# A minibinder against lipoyl(octanoyl) transferase from Cyanidiaceae

The starting design is a 66-residue minibinder that meets its target, lipoyl(octanoyl) transferase from Cyanidiaceae, with two helices and the loop between them. All structures here are models, and every gain, loss or tie in binding is computed rather than measured.

Target sequence: MQVHLSISSFELTWMWQKSITFRDAHLNLICQHPKVFTLGHAASSIYPAKYVNRHRIDRGGEIAYHDCGHLLLYVLTSCPQVTHHIHTLHLVALRLLHVWRLQAIVSSHLGIWLFKDKWMSMGLKILQGRSLHGICLPIEGHLPPQFEACNIASTYLVNLEAYLCHISFQQCRYYLAISTKQNFSRHF

Starting design: NKEALKRAKEYLEEDKSMLKIARASKTDKPNINSKYIADLTKEEAIEMLEFGVSFQESVIKKLEKQ

Folding the sequences together gives this model.
Amino acid sequence: MQVHLSISSFELTWMWQKSITFRDAHLNLICQHPKVFTLGHAASSIYPAKYVNRHRIDRGGEIAYHDCGHLLLYVLTSCPQVTHHIHTLHLVALRLLHVWRLQAIVSSHLGIWLFKDKWMSMGLKILQGRSLHGICLPIEGHLPPQFEACNIASTYLVNLEAYLCHISFQQCRYYLAISTKQNFSRHF
Amino acid sequence: NKEALKRAKEYLEEDKSMLKIARASKTDKPNINSKYIADLTKEEAIEMLEFGVSFQESVIKKLEKQ
Repeated sequence: MQVHLSISSFELTWMWQKSITFRDAHLNLICQHPKVFTLGHAASSIYPAKYVNRHRIDRGGEIAYHDCGHLLLYVLTSCPQVTHHIHTLHLVALRLLHVWRLQAIVSSHLGIWLFKDKWMSMGLKILQGRSLHGICLPIEGHLPPQFEACNIASTYLVNLEAYLCHISFQQCRYYLAISTKQNFSRHF
Repeated sequence: NKEALKRAKEYLEEDKSMLKIARASKTDKPNINSKYIADLTKEEAIEMLEFGVSFQESVIKKLEKQ
């Protein structure tokens, strides 16, 4: 099953993920969040006081930023092999970049870079053999440059529009939905 | 600008060629010479390649307008 939410609060979406995890079902959620910072388990205790609407959450990884114009994909499914699930999430985005003729760099197992800039972020939690969270694909809108200065990641975040000025947010959402369905069939 | 337009036209022809192969395939495994498309089914490959053609056409149209 694949569900599109327009703009949804991060907290409500996070509660829904936990509620759905106790079902034997496959669900893809595609949405956006209003401005929010999330801190994963690896995130520093150093914390930019000027960033409002911050949540420490149960995912792996560092600090993340979401805002309108950033596509979120949450894949809520049985996850017996975390490494395979991570690879498949990367393929969702890599197939789109390939069709768009964008060269991508995949770091170890989490994220996609366009040249020197981090584009796709990924964070996961495994709960009772099922995956929570997913990927963020910034398309347009606001980016927090100070976020990089406050965290060791030392990478500049980028919106897809910096590399593809010919594609709209709605086109990106449509194509993300196609690639997600191709990689995460409900008939696994 | 001239170089970008030339590349977009080349990409469009590549996508159209692969789309023709995918549509003509008698099996669910089209013989597509592309790393990220070759493992797709016929229906999936057609869908992604139609997207690629439409995308490159829009790029060409925008570049020719400028």

On binder helix 1, Y11 rests against target R101, while E14 and D15 form salt bridges with it. In the binder loop, S34 hydrogen bonds to target H98, and Y36 lies against target L91, L94, R95 and H98. Binder D39 pairs with the charge of R95, and binder L40 leans on the same arginine.

Along binder helix 2, E44, E47 and M48 gather around target Q182. Binder F51 covers target V99, W100 and Y175, binder F55 sits against target W100, L164 and I167, and binder V59 and K62 reach target H166.

Each round edits the incumbent, the best design so far, and is compared with it. All edits are to the binder.

## Round 1: D15->N and F55->Y

The variant with D15->N and F55->Y looks, in the prediction, like a worse binder than the incumbent. D15 on helix 1 forms a salt bridge with target R101, and asparagine keeps its shape but drops the charge. On helix 2, tyrosine adds a hydroxyl to a ring that sits against target W100, L164 and I167. The variant has no reliable pose, so its contacts cannot show which edit costs more.

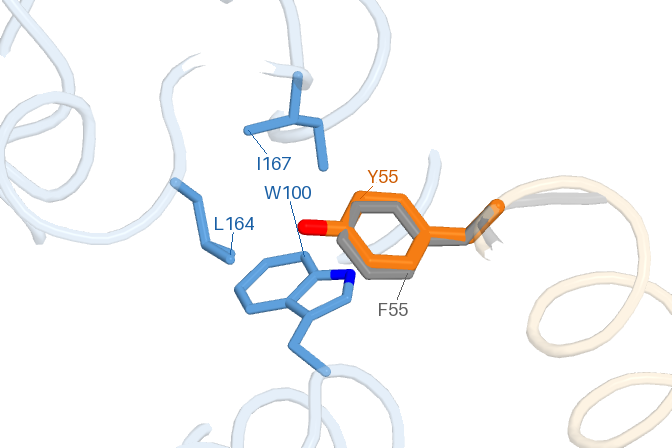
F55->Y near target W100, L164 and I167, with the variant laid onto the earlier design's pose, the old side chain gray, the new one orange and target residues blue. In every panel, a dashed line is a polar contact in that particular model; the description keeps to bonds found in a majority of the models.

## Round 2: E44->D and F55->Y

The variant carrying E44->D and F55->Y is predicted to be a weaker binder than the incumbent. E44 on helix 2 touches target Q182 and shares a backbone hydrogen bond with it. Aspartate keeps the charge on a side chain one carbon shorter, which may loosen that fit. However, the model does not settle on a pose, and the added hydroxyl at position 55 could equally be responsible.

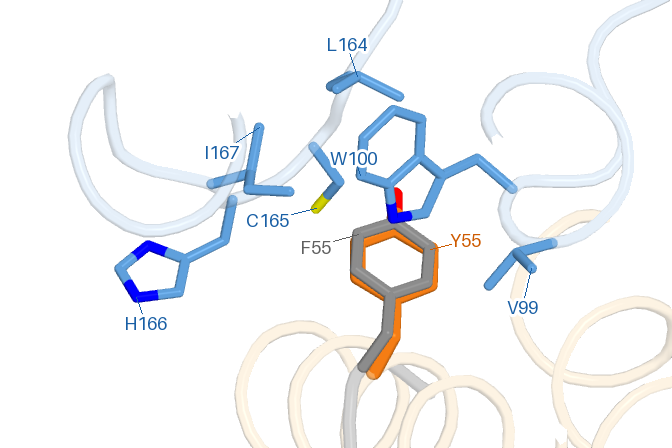
F55->Y with target V99, W100, L164, C165, H166 and I167.

## Round 3: D15->N and E44->D

For this binder, combining D15->N with E44->D is computed to hinder binding. The pair removes a charge facing target R101 and shortens the side chain facing target Q182. No dependable pose emerges, even with F55 intact. Disturbing both helices at once may be more than the starting interface tolerates, though neither edit is tested alone.

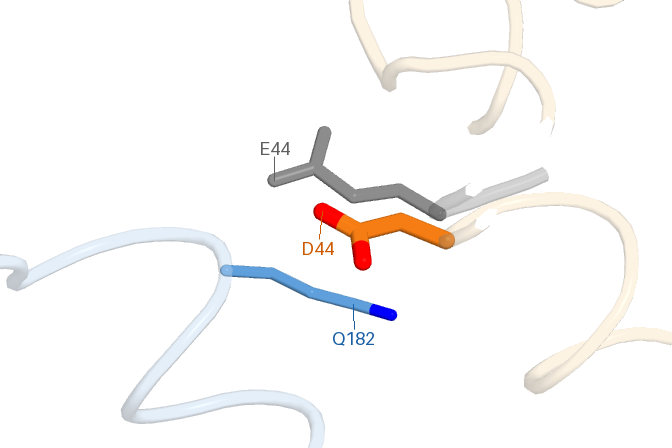
E44->D beside target Q182.

## Round 4: D15->N and M18->D

With D15->N and M18->D in place, the modelled binder appears to underperform the incumbent. M18 on helix 1 only grazes target R101. Together, the edits move a negative charge about one helical turn away from the position that pairs with this arginine. The resulting pose is uncertain, but one reading is that an acid at 18 cannot stand in for the one at 15.

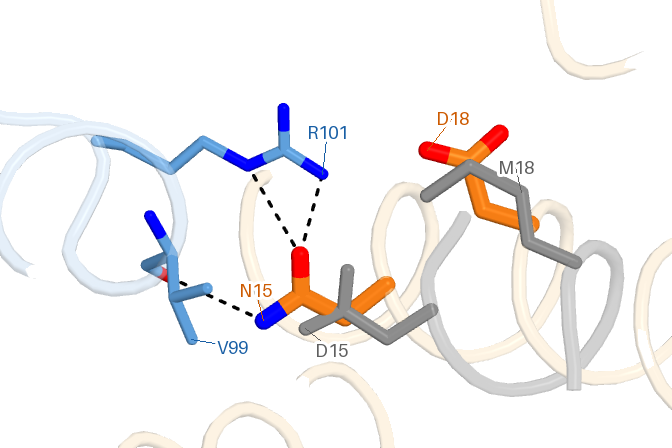
D15->N and M18->D with target V99 and R101.

## Round 5: N1->S and F55->Y

The pairing of N1->S and F55->Y impairs predicted binding to the target. N1, at the binder's tip, has no lasting contact with the target, and the variant cannot be placed with confidence. Suspicion therefore falls on position 55, where a hydroxyl may fit poorly against target W100, L164 and I167 as the starting design sits. That is an inference, since the terminal edit comes with it.

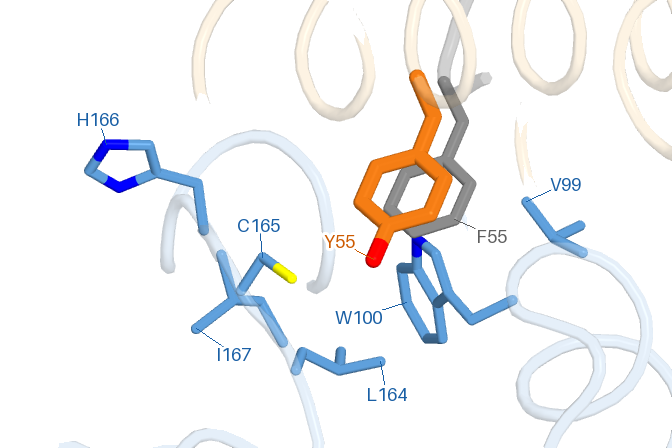
F55->Y among target V99, W100, L164, C165, H166 and I167.

## Round 6: E14->Q and E47->D

The E14->Q, E47->D variant looks like a poorer binder than the incumbent in the calculation. Glutamine neutralizes E14, a salt-bridge partner of target R101. Aspartate shortens E47, which lies on target I178 and hydrogen bonds to target Q182. Lost charge and lost reach are both plausible costs, and without a trustworthy pose they cannot be separated.

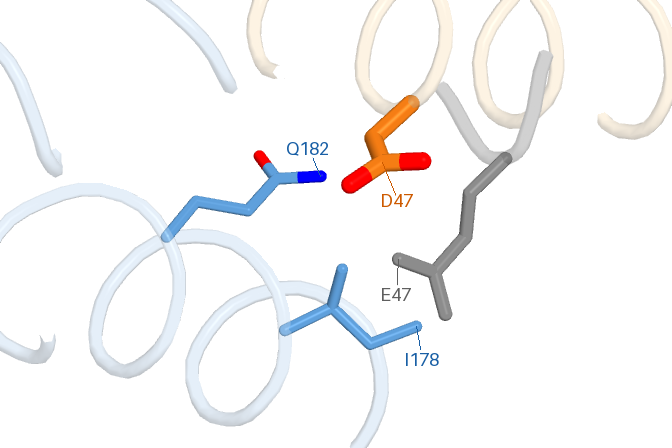
E47->D beside target I178 and Q182.

## Round 7: F51->G and F55->Y

The variant with F51->G and F55->Y is predicted to be a much stronger binder than the incumbent, and both edits carry forward. F51 covers target V99, W100 and Y175, whereas glycine only brushes V99 and Y175. Y55 keeps the ring's contact with target W100 and L164, and exchanges I167 for C165.

The binder also shifts on the target. Binder L40 reaches target Q182, binder E44 comes to rest on target I178, and binder E47 moves from I178 to Y174. The hydrogen bonds from binder S34 to target H98 and from binder E44 to target Q182 disappear.

F55->Y features in losing variants whenever F51 is present, so removing that ring may let helix 2 settle into a position that suits tyrosine. F51->G is not tested alone, and the gain belongs to the pair.

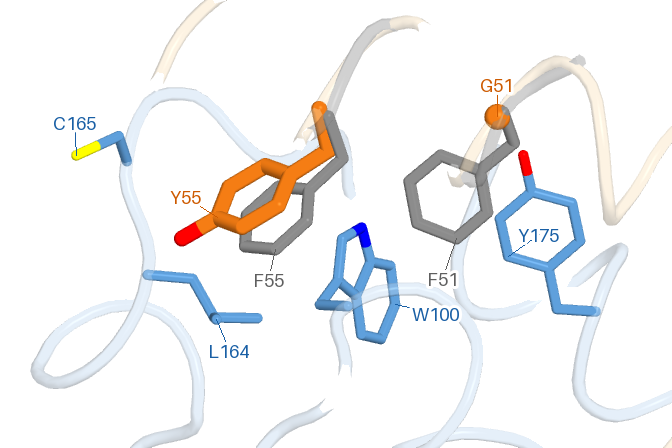
F51->G and F55->Y with target W100, L164, C165 and Y175, the old binder laid onto the new pose.

## Round 8: E14->L and Y36->V

For this binder, E14->L together with Y36->V is expected to hinder binding severely. Leucine cannot form the salt bridge that E14 makes with target R101. In the loop, valine is probably too small to replace the broad ring of Y36 across target L94, R95 and H98. No convincing pose remains, and either loss could account for the drop.

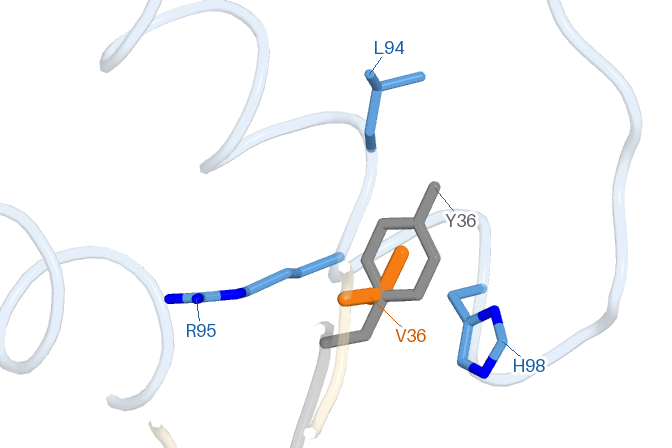
Y36->V against target L94, R95 and H98.

## Round 9: K35->G

With K35->G in place, the binder appears in the model to fall far short of the incumbent. K35 in the loop shares a backbone hydrogen bond with target R95, while G35 keeps no regular contact. Binder Y36 picks up target V99, which evidently does not compensate. Glycine can still make backbone hydrogen bonds, so a likely explanation is that its flexibility unsettles the loop shape that presents this one.

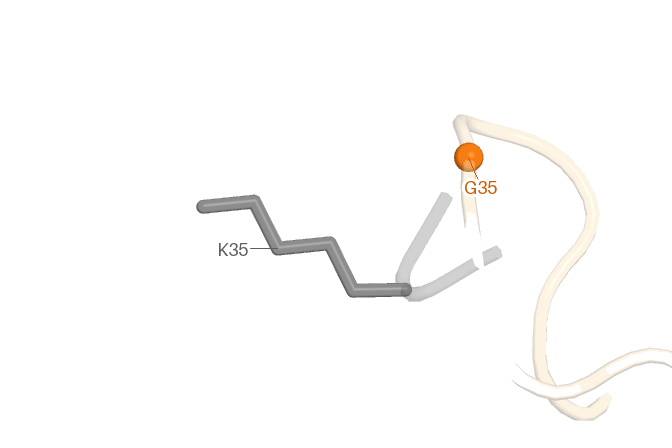
K35->G, with the old binder laid onto the new pose and no target residue close enough to be drawn.

## Round 10: Y55->V

Y55->V sharply impairs computed binding to the target. Y55 spreads over target W100, L164 and C165, and the valine variant has no well-defined pose. A short, branched side chain probably cannot span this patch, and it also favors a helix less. As a lone edit, it shows that being hydrophobic is not enough here.

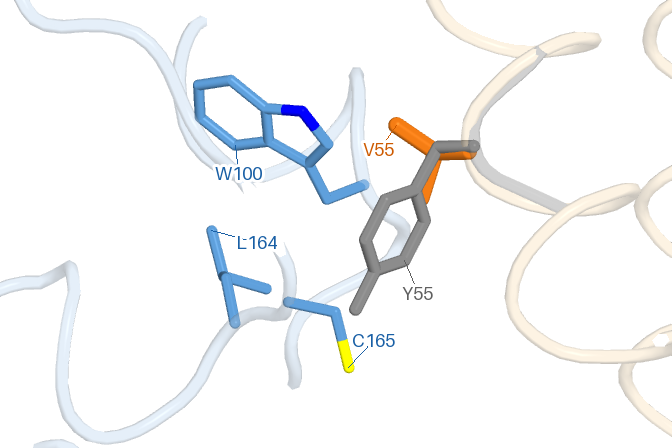
Y55->V with target W100, L164 and C165, the variant laid onto the earlier design's pose.

## Round 11: A8->S and E44->D

The variant with A8->S and E44->D looks like a better binder than the incumbent by prediction, and both edits are kept. Position 8 on helix 1 has no consistent target contact as either residue. At position 44, both acids rest on target I178 and form a salt bridge with target K181, so the contacts do not explain the gain or assign it to one edit.

E44->D also appears in the losing variants of rounds 2 and 3. Those have different partner edits and start from a pose in which position 44 faces target Q182, so context may decide its effect.

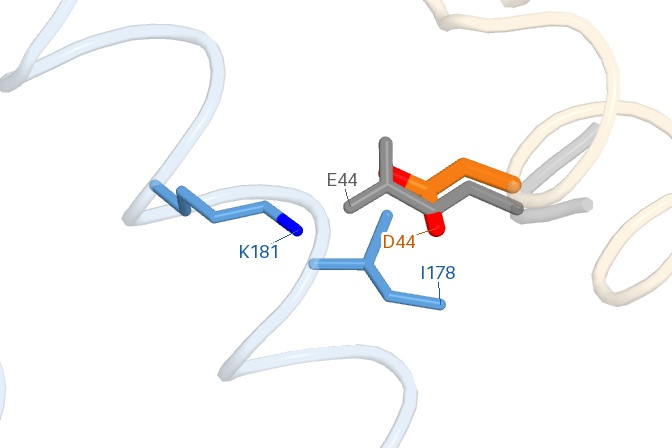
E44->D beside target I178 and K181.

## Round 12: E14->D and E47->W

The E14->D, E47->W variant is modelled as a far weaker binder than the incumbent. D14 keeps its charge but hardly reaches target R101, and the salt bridge is gone. W47 lies on target Y175, where E47 lies on Y174, and binder M48 loses touch with target R95. The shorter acid on helix 1 and the bulkier ring on helix 2 may both contribute.

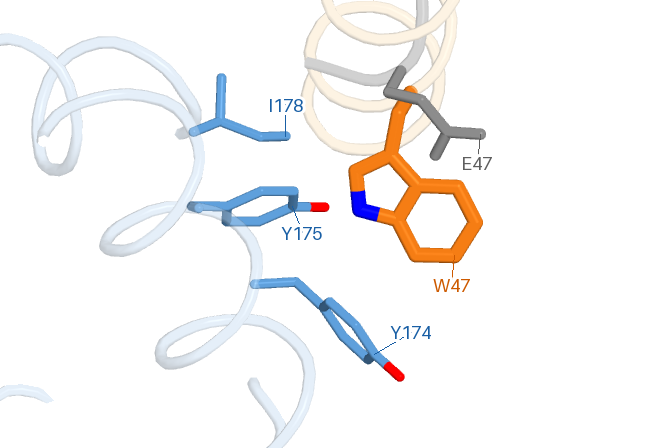
E47->W with target Y174, Y175 and I178.

## Round 13: M18->D

For this binder, M18->D helps predicted binding, and the variant becomes the incumbent. M18 skims target R101, while D18 makes no persistent contact. The gains lie elsewhere: binder S34 regains its hydrogen bond to target H98, binder L40 meets target I178, and binder S58 hydrogen bonds to target H166.

Extra negative charge near R101 may help at a distance, though no direct contact shows this. In round 4, the same edit comes with the loss of D15 and a different pose, which suggests that D18 can supplement that acid without replacing it.

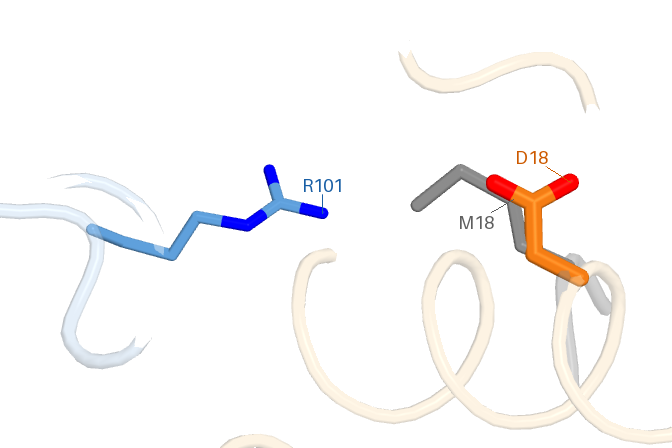
M18->D near target R101.

## Round 14: Y11->F and Y36->F

With Y11->F and Y36->F in place, the binder appears to roughly match the incumbent in computed binding, and the incumbent stays. F11 rests on target R101 just as Y11 does. F36 retains target L94 and H98 and the backbone hydrogen bond to R95, but gives up packing against L91 and R95. The rings seem to matter more than their hydroxyls.

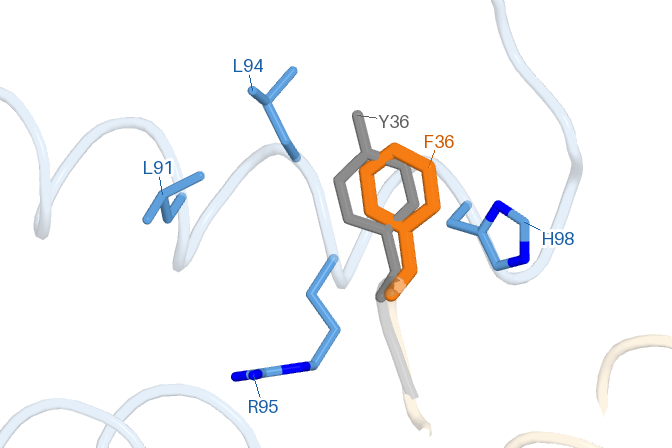
Y36->F against target L91, L94, R95 and H98.

## Round 15: M48->R

M48->R greatly impairs modelled binding to the target. M48 on helix 2 nestles among target R95, V99, Y175 and I178. The variant adopts a different pose, in which R48 hydrogen bonds to the backbone of target W100 and lies against L164 and C165. A positive charge is probably unwelcome in the largely nonpolar original site, especially beside R95, and the new contacts do not make up for leaving it.

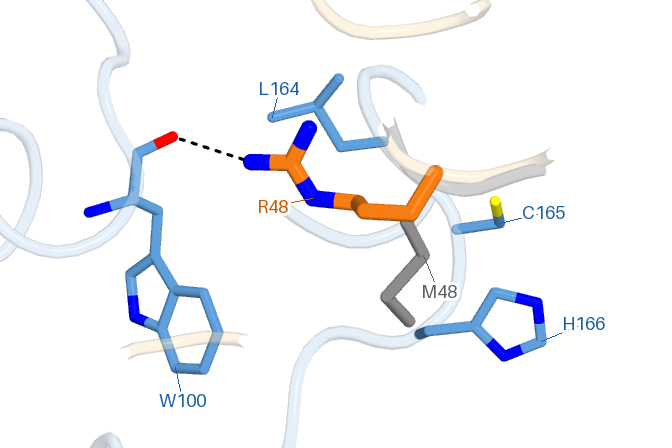
M48->R with target W100, L164, C165 and H166, the old binder laid onto the new pose.

## The best design

The best design is the round 13 variant, which carries A8->S, M18->D, E44->D, F51->G and F55->Y. Its predicted binding is far better than that of the starting design, and its interface is modelled with confidence.

Final sequence: NKEALKRSKEYLEEDKSDLKIARASKTDKPNINSKYIADLTKEDAIEMLEGGVSYQESVIKKLEKQ

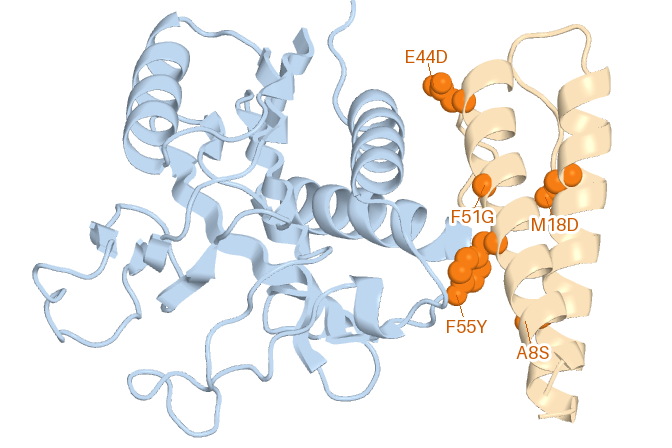
The whole final complex, with the target pale blue, the binder pale orange and the side chains that differ from the start as orange spheres.

## What this target wants from a binder

The predictions favor nonpolar packing along binder helix 2. Methionine at 48 fits among target R95, V99, Y175 and I178. Tyrosine at 55, paired with glycine at 51, covers target W100, L164, C165 and H166 and hydrogen bonds to the backbone of C165. At the edges, binder D44 pairs with target K181, binder E47 rests on target Y174, and binder S58 hydrogen bonds to target H166.

Around target R101, the favored designs keep an aromatic ring at binder position 11, glutamate at 14 and aspartate at 15, with another aspartate nearby at 18. In the loop, they keep K35 and an aromatic ring at 36 against target L94 and H98.

The clearest things to avoid, each predicted to be very costly alone, are glycine at 35, valine at 55 and arginine at 48. The predictions also disfavor neutralizing 14 or 15, shortening 14, shrinking 36, placing aspartate or tryptophan at 47, and using tyrosine at 55 while F51 remains, although that evidence comes only from paired edits.